Designing a minibinder against alpha-ribazole phosphatase

The target is alpha-ribazole phosphatase from Pseudonocardiaceae: MRTYLVRHARTRLSASYRVNGDPSVPVALDDVGIKQCAQLSERALWLKAVNVCVTSRFARAAQTADLLLGDTKTVRKIDHRLDEIRYGDFEGCEWRTYGAWLGEHGPAAVPPGADESWLMAADRLLAGLGSCLAYPSPRLVVGHGILVSLVQALLDGVESLACDALPEAPYVSPIVLPDDVLAEVVDRGRKLTRQPGHQ

The starting design is an 83-residue minibinder: MSEAAKKFLKYFTKEELKEIENNGELRIYAKYVIELFEAVIKQGDKEKLAKMNELVAKFSEALKKKDFDALDALYEEMQDVKQ

Co-folded model of the target and the binder:
Amino acid sequence: MRTYLVRHARTRLSASYRVNGDPSVPVALDDVGIKQCAQLSERALWLKAVNVCVTSRFARAAQTADLLLGDTKTVRKIDHRLDEIRYGDFEGCEWRTYGAWLGEHGPAAVPPGADESWLMAADRLLAGLGSCLAYPSPRLVVGHGILVSLVQALLDGVESLACDALPEAPYVSPIVLPDDVLAEVVDRGRKLTRQPGHQ
Amino acid sequence: MSEAAKKFLKYFTKEELKEIENNGELRIYAKYVIELFEAVIKQGDKEKLAKMNELVAKFSEALKKKDFDALDALYEEMQDVKQ
């Protein structure tokens, strides 16, 4: 029993390192993003066997799922807990601008105009990922860069969540999570979000 | 039944074939490997076919073990042989 986690494919905003956490902003995949989906879909046999696909509310996540799954009869679900972090007044800014603010104020601070901190978003994202265990396996989860980077860091055995320098997750590059690994990653990650800044 | 299908099914006992038929995921994996194998047979390239035969044998062993990491990697390798 297993889950495949992918970041949505490339968009014009993500290609220019601009942040977007507002699902009402229509950002589609760019031509490179469409090709990324085609390349994975052509080579990945496991995509043919996926029973359930869970996405965020974002158009780019839905479009990625559409291109990866094609005409398959895969069940589609939306989970708002998988939504990208809400950036508040940083919406549309370069990631470096948000990252500098985050480094200065720390991961527990809520950005101006936002309703969640980085730690609150990390906890929410991990809860959304963990809830996917209730669906029939194999599962595809199409999420955003922060979740994929979080999961990779947790798999690498990090003892604290160093939020301000997480590298951008690769597009449409699956992380394979057996059920027991997914459950452990979510449990440990959520505990770390409650103990910030201690090294 | 295609030549690829006949050769692939010979790797399995009757009980193993029954398990594959009763498991939708295993059945999908078998279907796509057989299609890829048939495509290589039709190319008529002896070197490609020799390599494909080796990969199909490994794939059949991974399928019996339900080793999906190995199955996914082998399938990509088989696609490289076809190209």

All structures and outcomes here are model predictions, and none has been tested by experiment.

Could Tyr75Glu weaken the interaction with the target? Prediction: Yes, it likely weakens it greatly. Tyr75, in the binder's fifth helix, packs against the target's Leu45, and with glutamate the model finds no reliable pose. A charged side chain is probably a poor cover for this hydrophobic spot.

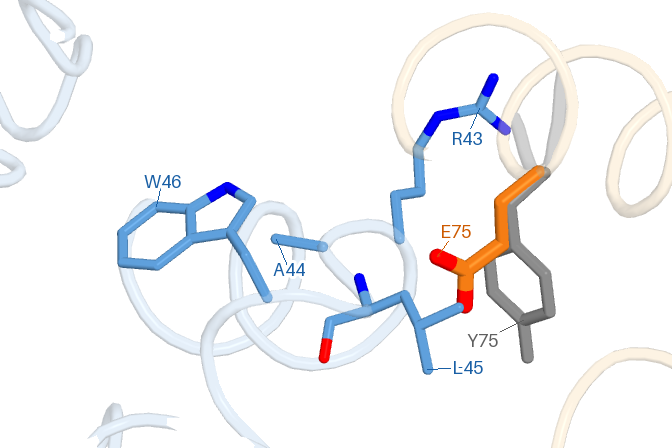
Tyr75Glu overlaid on the earlier pose, with the old side chain gray, the new one orange, and target residues Arg43, Ala44, Leu45 and Trp46 blue. Each close-up shows one of several predicted models, with close polar atoms joined by dashes; the description keeps to bonds found in a majority of the models.

How does Glu76Met/Asp80Glu rate as a change to binding? Prediction: Harmful, most likely. Methionine still packs on the target's Arg43, but the backbone hydrogen bond from position 76 is gone. Glu80 keeps no steady contact, whereas Asp80 forms a salt bridge with that arginine. Losing the bridge may matter, though the two mutations cannot be separated.

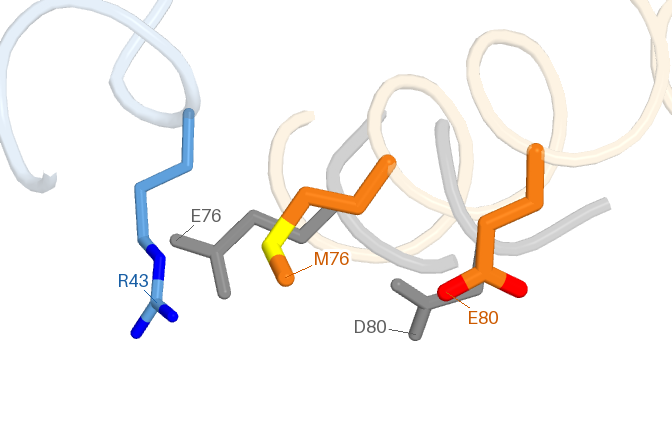
Glu76Met/Asp80Glu beside the target's Arg43.

Is the Phe68Trp/Glu76Asp variant worse at binding than the best design so far? Prediction: No, they are comparable. Tryptophan lies against the target's Arg2 as phenylalanine does. Asp76 trades packing on Arg43 for a salt bridge, and the binder's Gln79 moves its hydrogen bond from the backbone of target Glu42 to that of Arg43. With no net gain, the starting design stays.

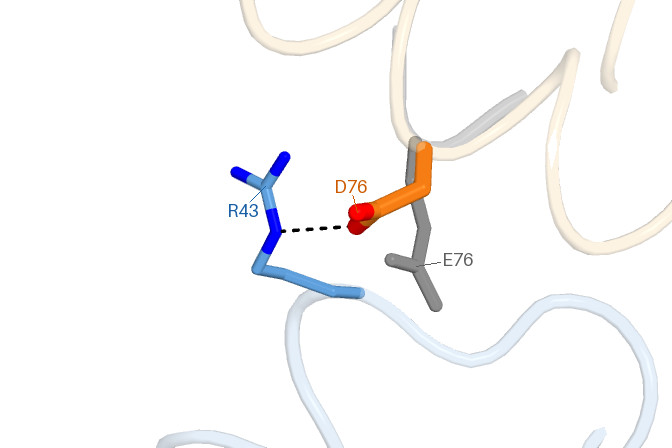
Glu76Asp beside the target's Arg43.

Is the Glu76Gln variant expected to bind more strongly? Prediction: Yes, it appears to. Glutamine keeps the packing on the target's Arg43 while giving up a negative charge and the backbone hydrogen bond. These contacts do not explain the gain, but they suggest that position 76 needs no acid. Gln76 is carried forward.

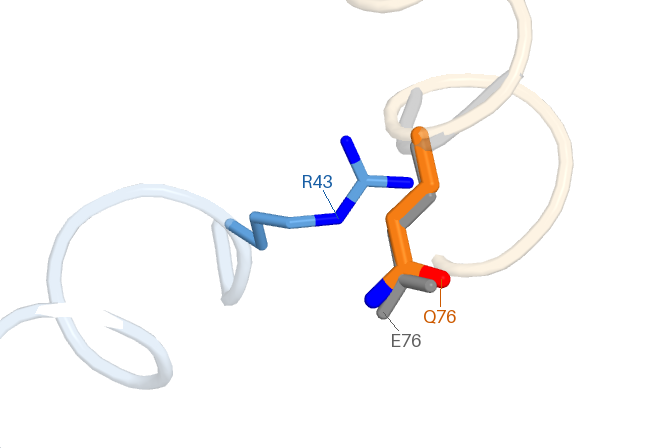
Glu76Gln next to the target's Arg43.

Does Tyr29His tighten or loosen the modelled complex? Prediction: It loosens it severely. Tyr29, in the binder's third helix, rests on the target's Leu45 and Trp46, and the histidine variant cannot be placed with confidence. The smaller, more polar ring probably covers these hydrophobic side chains less well.

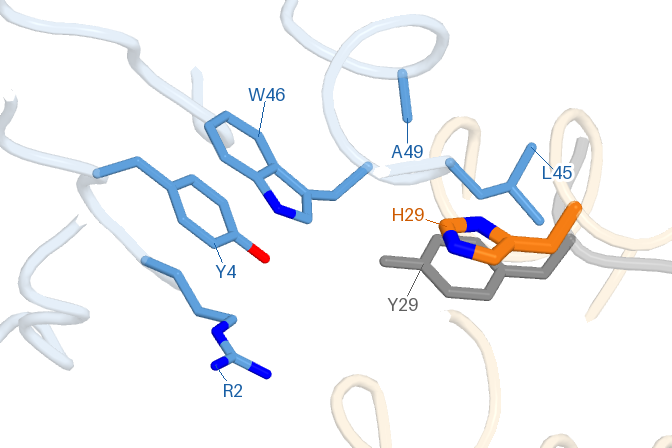
Tyr29His with target residues Arg2, Tyr4, Leu45, Trp46 and Ala49.

Could Ile28Phe weaken the interaction? Prediction: Yes, probably by a wide margin. The binder's Ile28 sits against the target's Lys48 and Ala49, and phenylalanine leaves no dependable pose. Both side chains are hydrophobic, so the ring may simply be the wrong shape for the space.

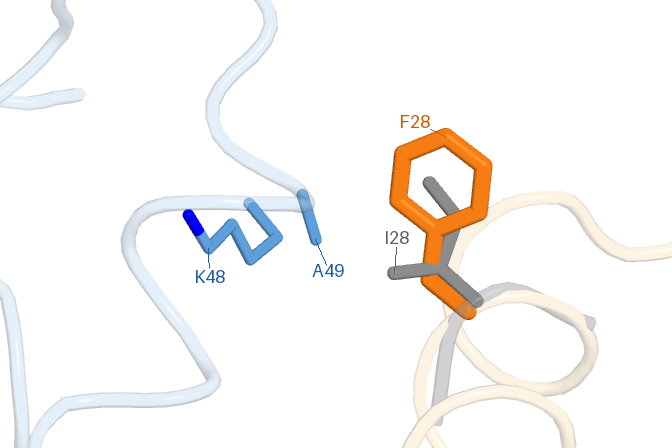
Ile28Phe overlaid on the earlier pose, by the target's Lys48 and Ala49.

How does Ile28Leu rate for binding? Prediction: Very harmful, most likely. Leucine matches isoleucine in size, yet the fit against the target's Lys48 and Ala49 again gives way to an uncertain pose. Bulk alone therefore cannot be the problem, and the site seems to depend on isoleucine's branching close to the backbone.

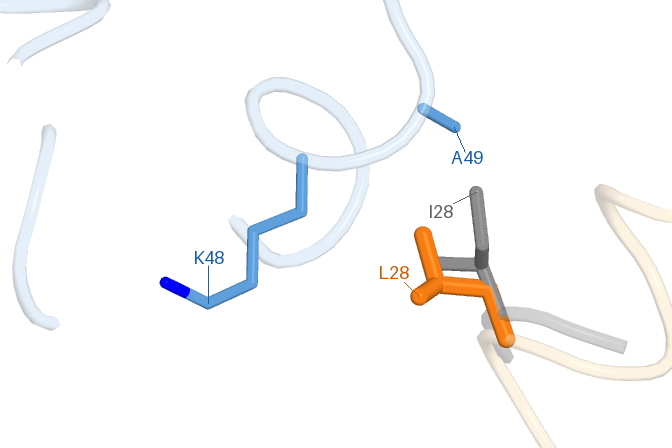
Ile28Leu near the target's Lys48 and Ala49.

Is Phe68Asp worse at binding than the best design so far? Prediction: Yes, far worse. Aspartate still touches the target's Arg2 and even adds a salt bridge, but the binder shifts its pose. An arginine offers a long chain and a flat face as well as a charge, and covering these with a large side chain seems to count for more here.

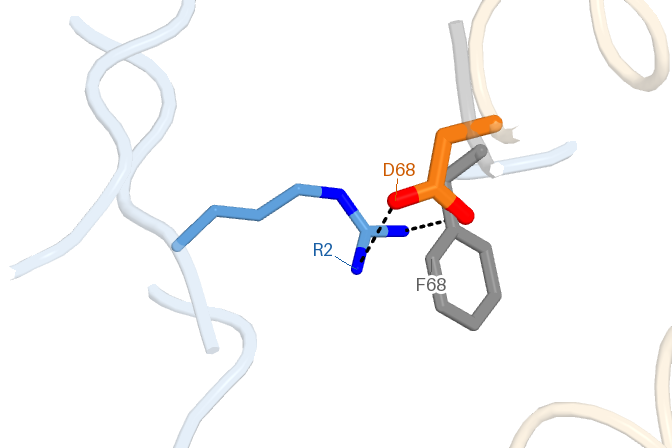
Phe68Asp beside the target's Arg2.

Is the Tyr32Asp variant expected to bind more strongly? Prediction: No, it appears to bind much more weakly. The binder's Tyr32 packs on the target's Leu45 and Lys48, and with aspartate no convincing complex forms. An acid could in principle pair with the lysine, but this one is probably too short and polar to replace the ring over the leucine.

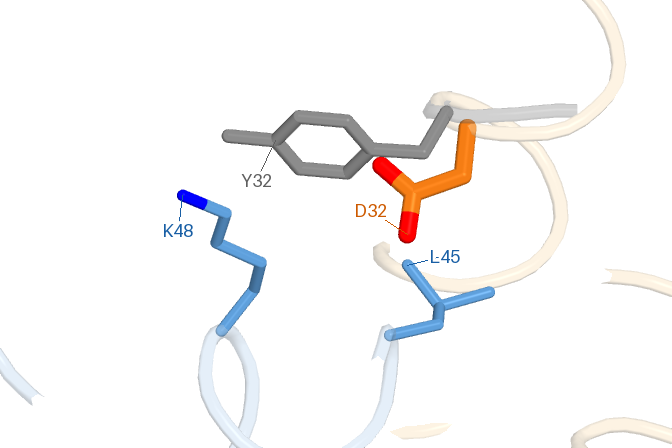
Tyr32Asp overlaid on the earlier pose, by the target's Leu45 and Lys48.

Does Gln76Ser tighten or loosen the modelled complex? Prediction: It loosens it. Serine replaces glutamine's packing on the target's Arg43 with hydrogen bonds from its backbone and side chain. Those bonds apparently do not make up for the swap, perhaps partly because serine tends to destabilize helices. Gln76 stays.

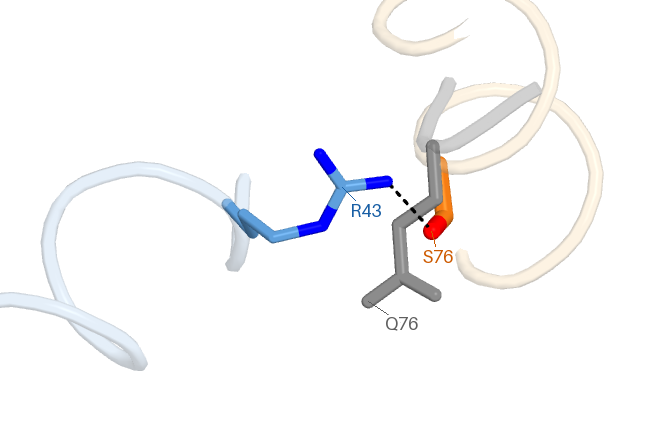
Gln76Ser next to the target's Arg43.

Could Gln76Ala/Gln79Ile weaken the interaction? Prediction: Unlikely; it should strengthen it. Ala76 only grazes the target's Arg43, while Ile79 exchanges a hydrogen bond to the backbone of Glu42 for packing on Glu42 and Arg43. Elsewhere, the binder's Tyr75 now reaches Arg43, and its Tyr29 and Gln83 hydrogen bond to the target's Arg2 and Glu42, respectively. Nonpolar cover for the stems of the charged residues may help, but neither mutation can take the credit alone. Both are carried forward.

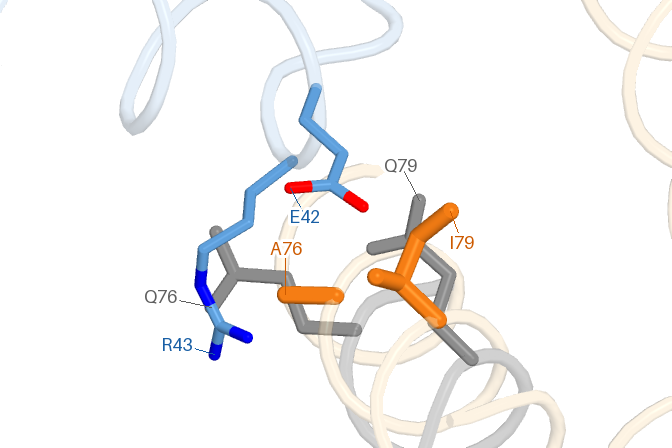
Gln76Ala/Gln79Ile with the target's Glu42 and Arg43.

How does Tyr75Met rate for binding? Prediction: Very harmful, most likely. The binder's Tyr75 now spans the target's Arg43 and Leu45, and with methionine the model cannot settle on a pose. Taken with the glutamate variant, this suggests that the position needs a broad, rigid ring and that hydrophobicity is not enough.

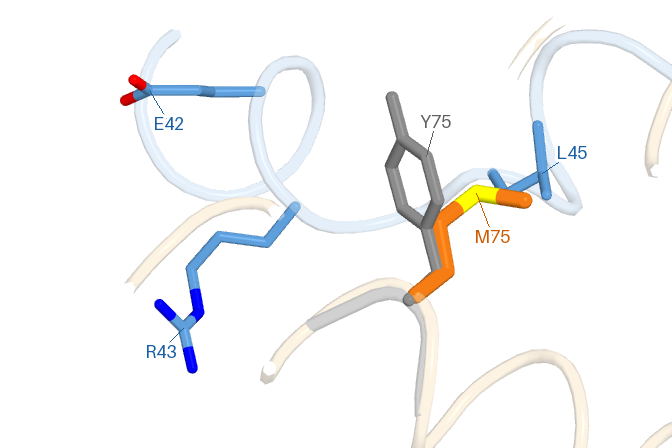
Tyr75Met overlaid on the earlier pose, by the target's Glu42, Arg43 and Leu45.

Is Asp72Asn worse at binding than the best design so far? Prediction: No, it is better. Like aspartate, asparagine hydrogen bonds to the target's Tyr4 and packs on Trp46, while the binder's Tyr29 loses its bond to Arg2. The contacts show no clear reason for the gain, though a neutral amide may be easier to bury beside tryptophan. Asn72 is carried forward.

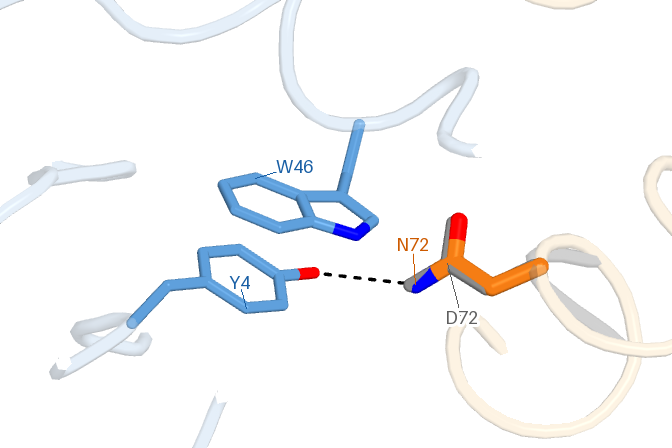
Asp72Asn with the target's Tyr4 and Trp46.

Is the Ala76Pro variant expected to bind more strongly? Prediction: No, it appears comparable. Where alanine makes only light contact with the target's Arg43, proline packs against it and adds a backbone hydrogen bond. Any benefit may be offset by the strain proline puts on a helix. Ala76 stays.

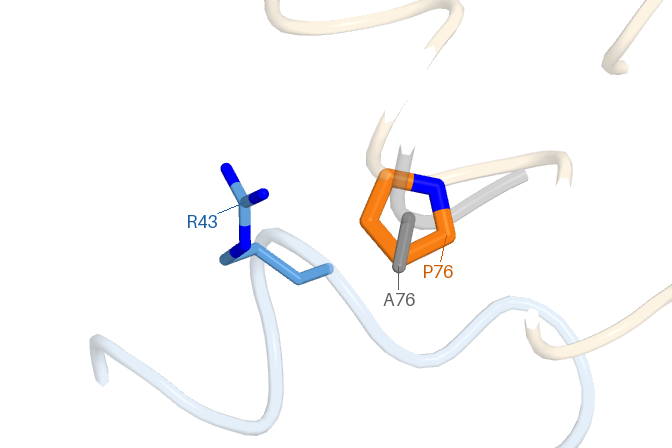
Ala76Pro beside the target's Arg43.

Does Phe68Tyr/Ala76Asn tighten or loosen the modelled complex? Prediction: Neither; it holds about as well. Tyr68 preserves the packing on the target's Arg2, and Asn76 packs on Arg43 and hydrogen bonds to its side chain and backbone. Meanwhile, the binder's Asn72 leaves Tyr4 and Trp46 for a bond to the target's Leu45 backbone. Gains and losses may cancel, and neither mutation is kept.

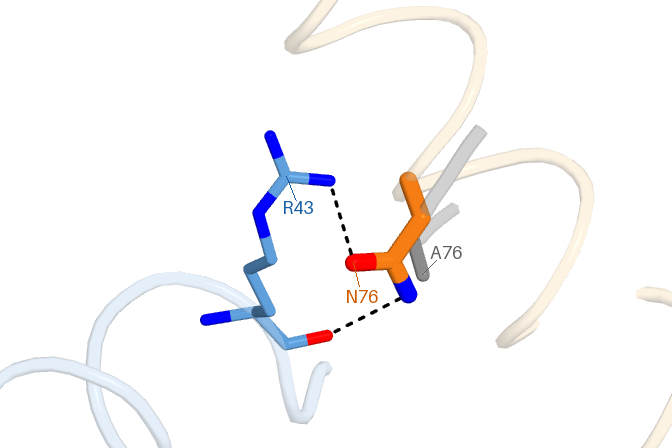
Ala76Asn next to the target's Arg43.

Could Phe68Met weaken the interaction? Prediction: Unlikely; it should stay similar. Methionine takes over the packing on the target's Arg2, and the binder's Asn72 switches its hydrogen bond from Tyr4 to the backbone of Trp46. Position 68 seems to need a large, uncharged side chain, with or without a ring. Phe68 stays.

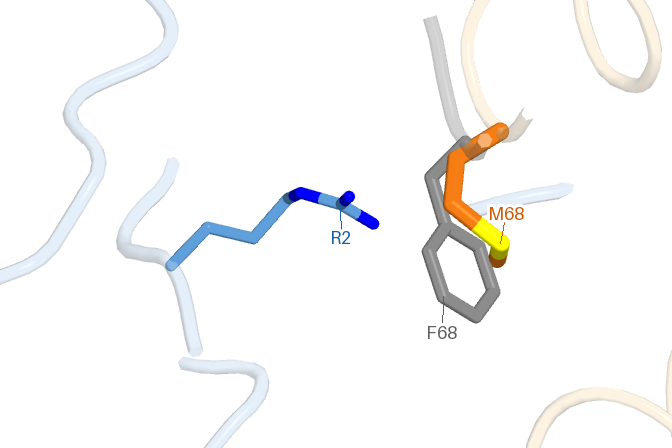
Phe68Met beside the target's Arg2.

The best design overall carries Asp72Asn/Glu76Ala/Gln79Ile. It is predicted to bind far better than the starting design, and its interface is modelled with confidence.

Its sequence is: MSEAAKKFLKYFTKEELKEIENNGELRIYAKYVIELFEAVIKQGDKEKLAKMNELVAKFSEALKKKDFDALNALYAEMIDVKQ

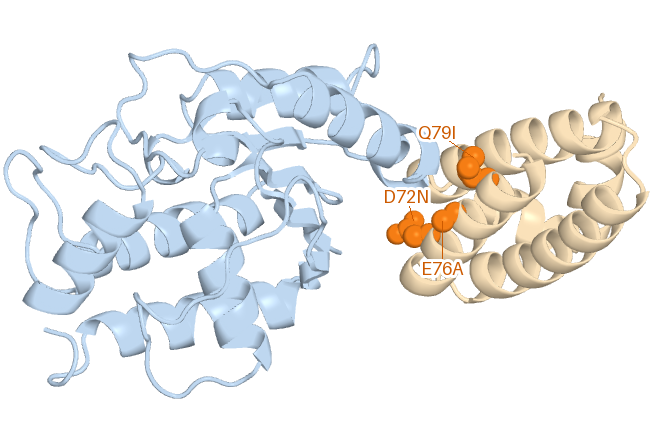
The final complex, with the target pale blue, the binder pale orange and the side chains that differ from the start as orange spheres.

For this target, the predictions favor close hydrophobic cover of Leu45, Trp46, Lys48 and Ala49. The binder supplies it with isoleucine at 28 and tyrosines at 29, 32 and 75, joined by Phe59 against Leu45. Every replacement tried at 28, 29, 32 or 75 brings a large predicted loss, even leucine for isoleucine.

Around that core, the predictions favor a large, uncharged residue at binder position 68 against the target's Arg2, and asparagine over aspartate at 72 beside Tyr4 and Trp46. Near the target's Arg43, they favor Ala76 together with Ile79. The final design also keeps salt bridges from its Glu25 to Arg2 and its Asp80 to Arg43, though neither is probed on its own. Above all, avoid trading a well-packed side chain for an acid just because an arginine or lysine is near, and do not expect extra hydrogen bonds from position 76 to improve predicted binding.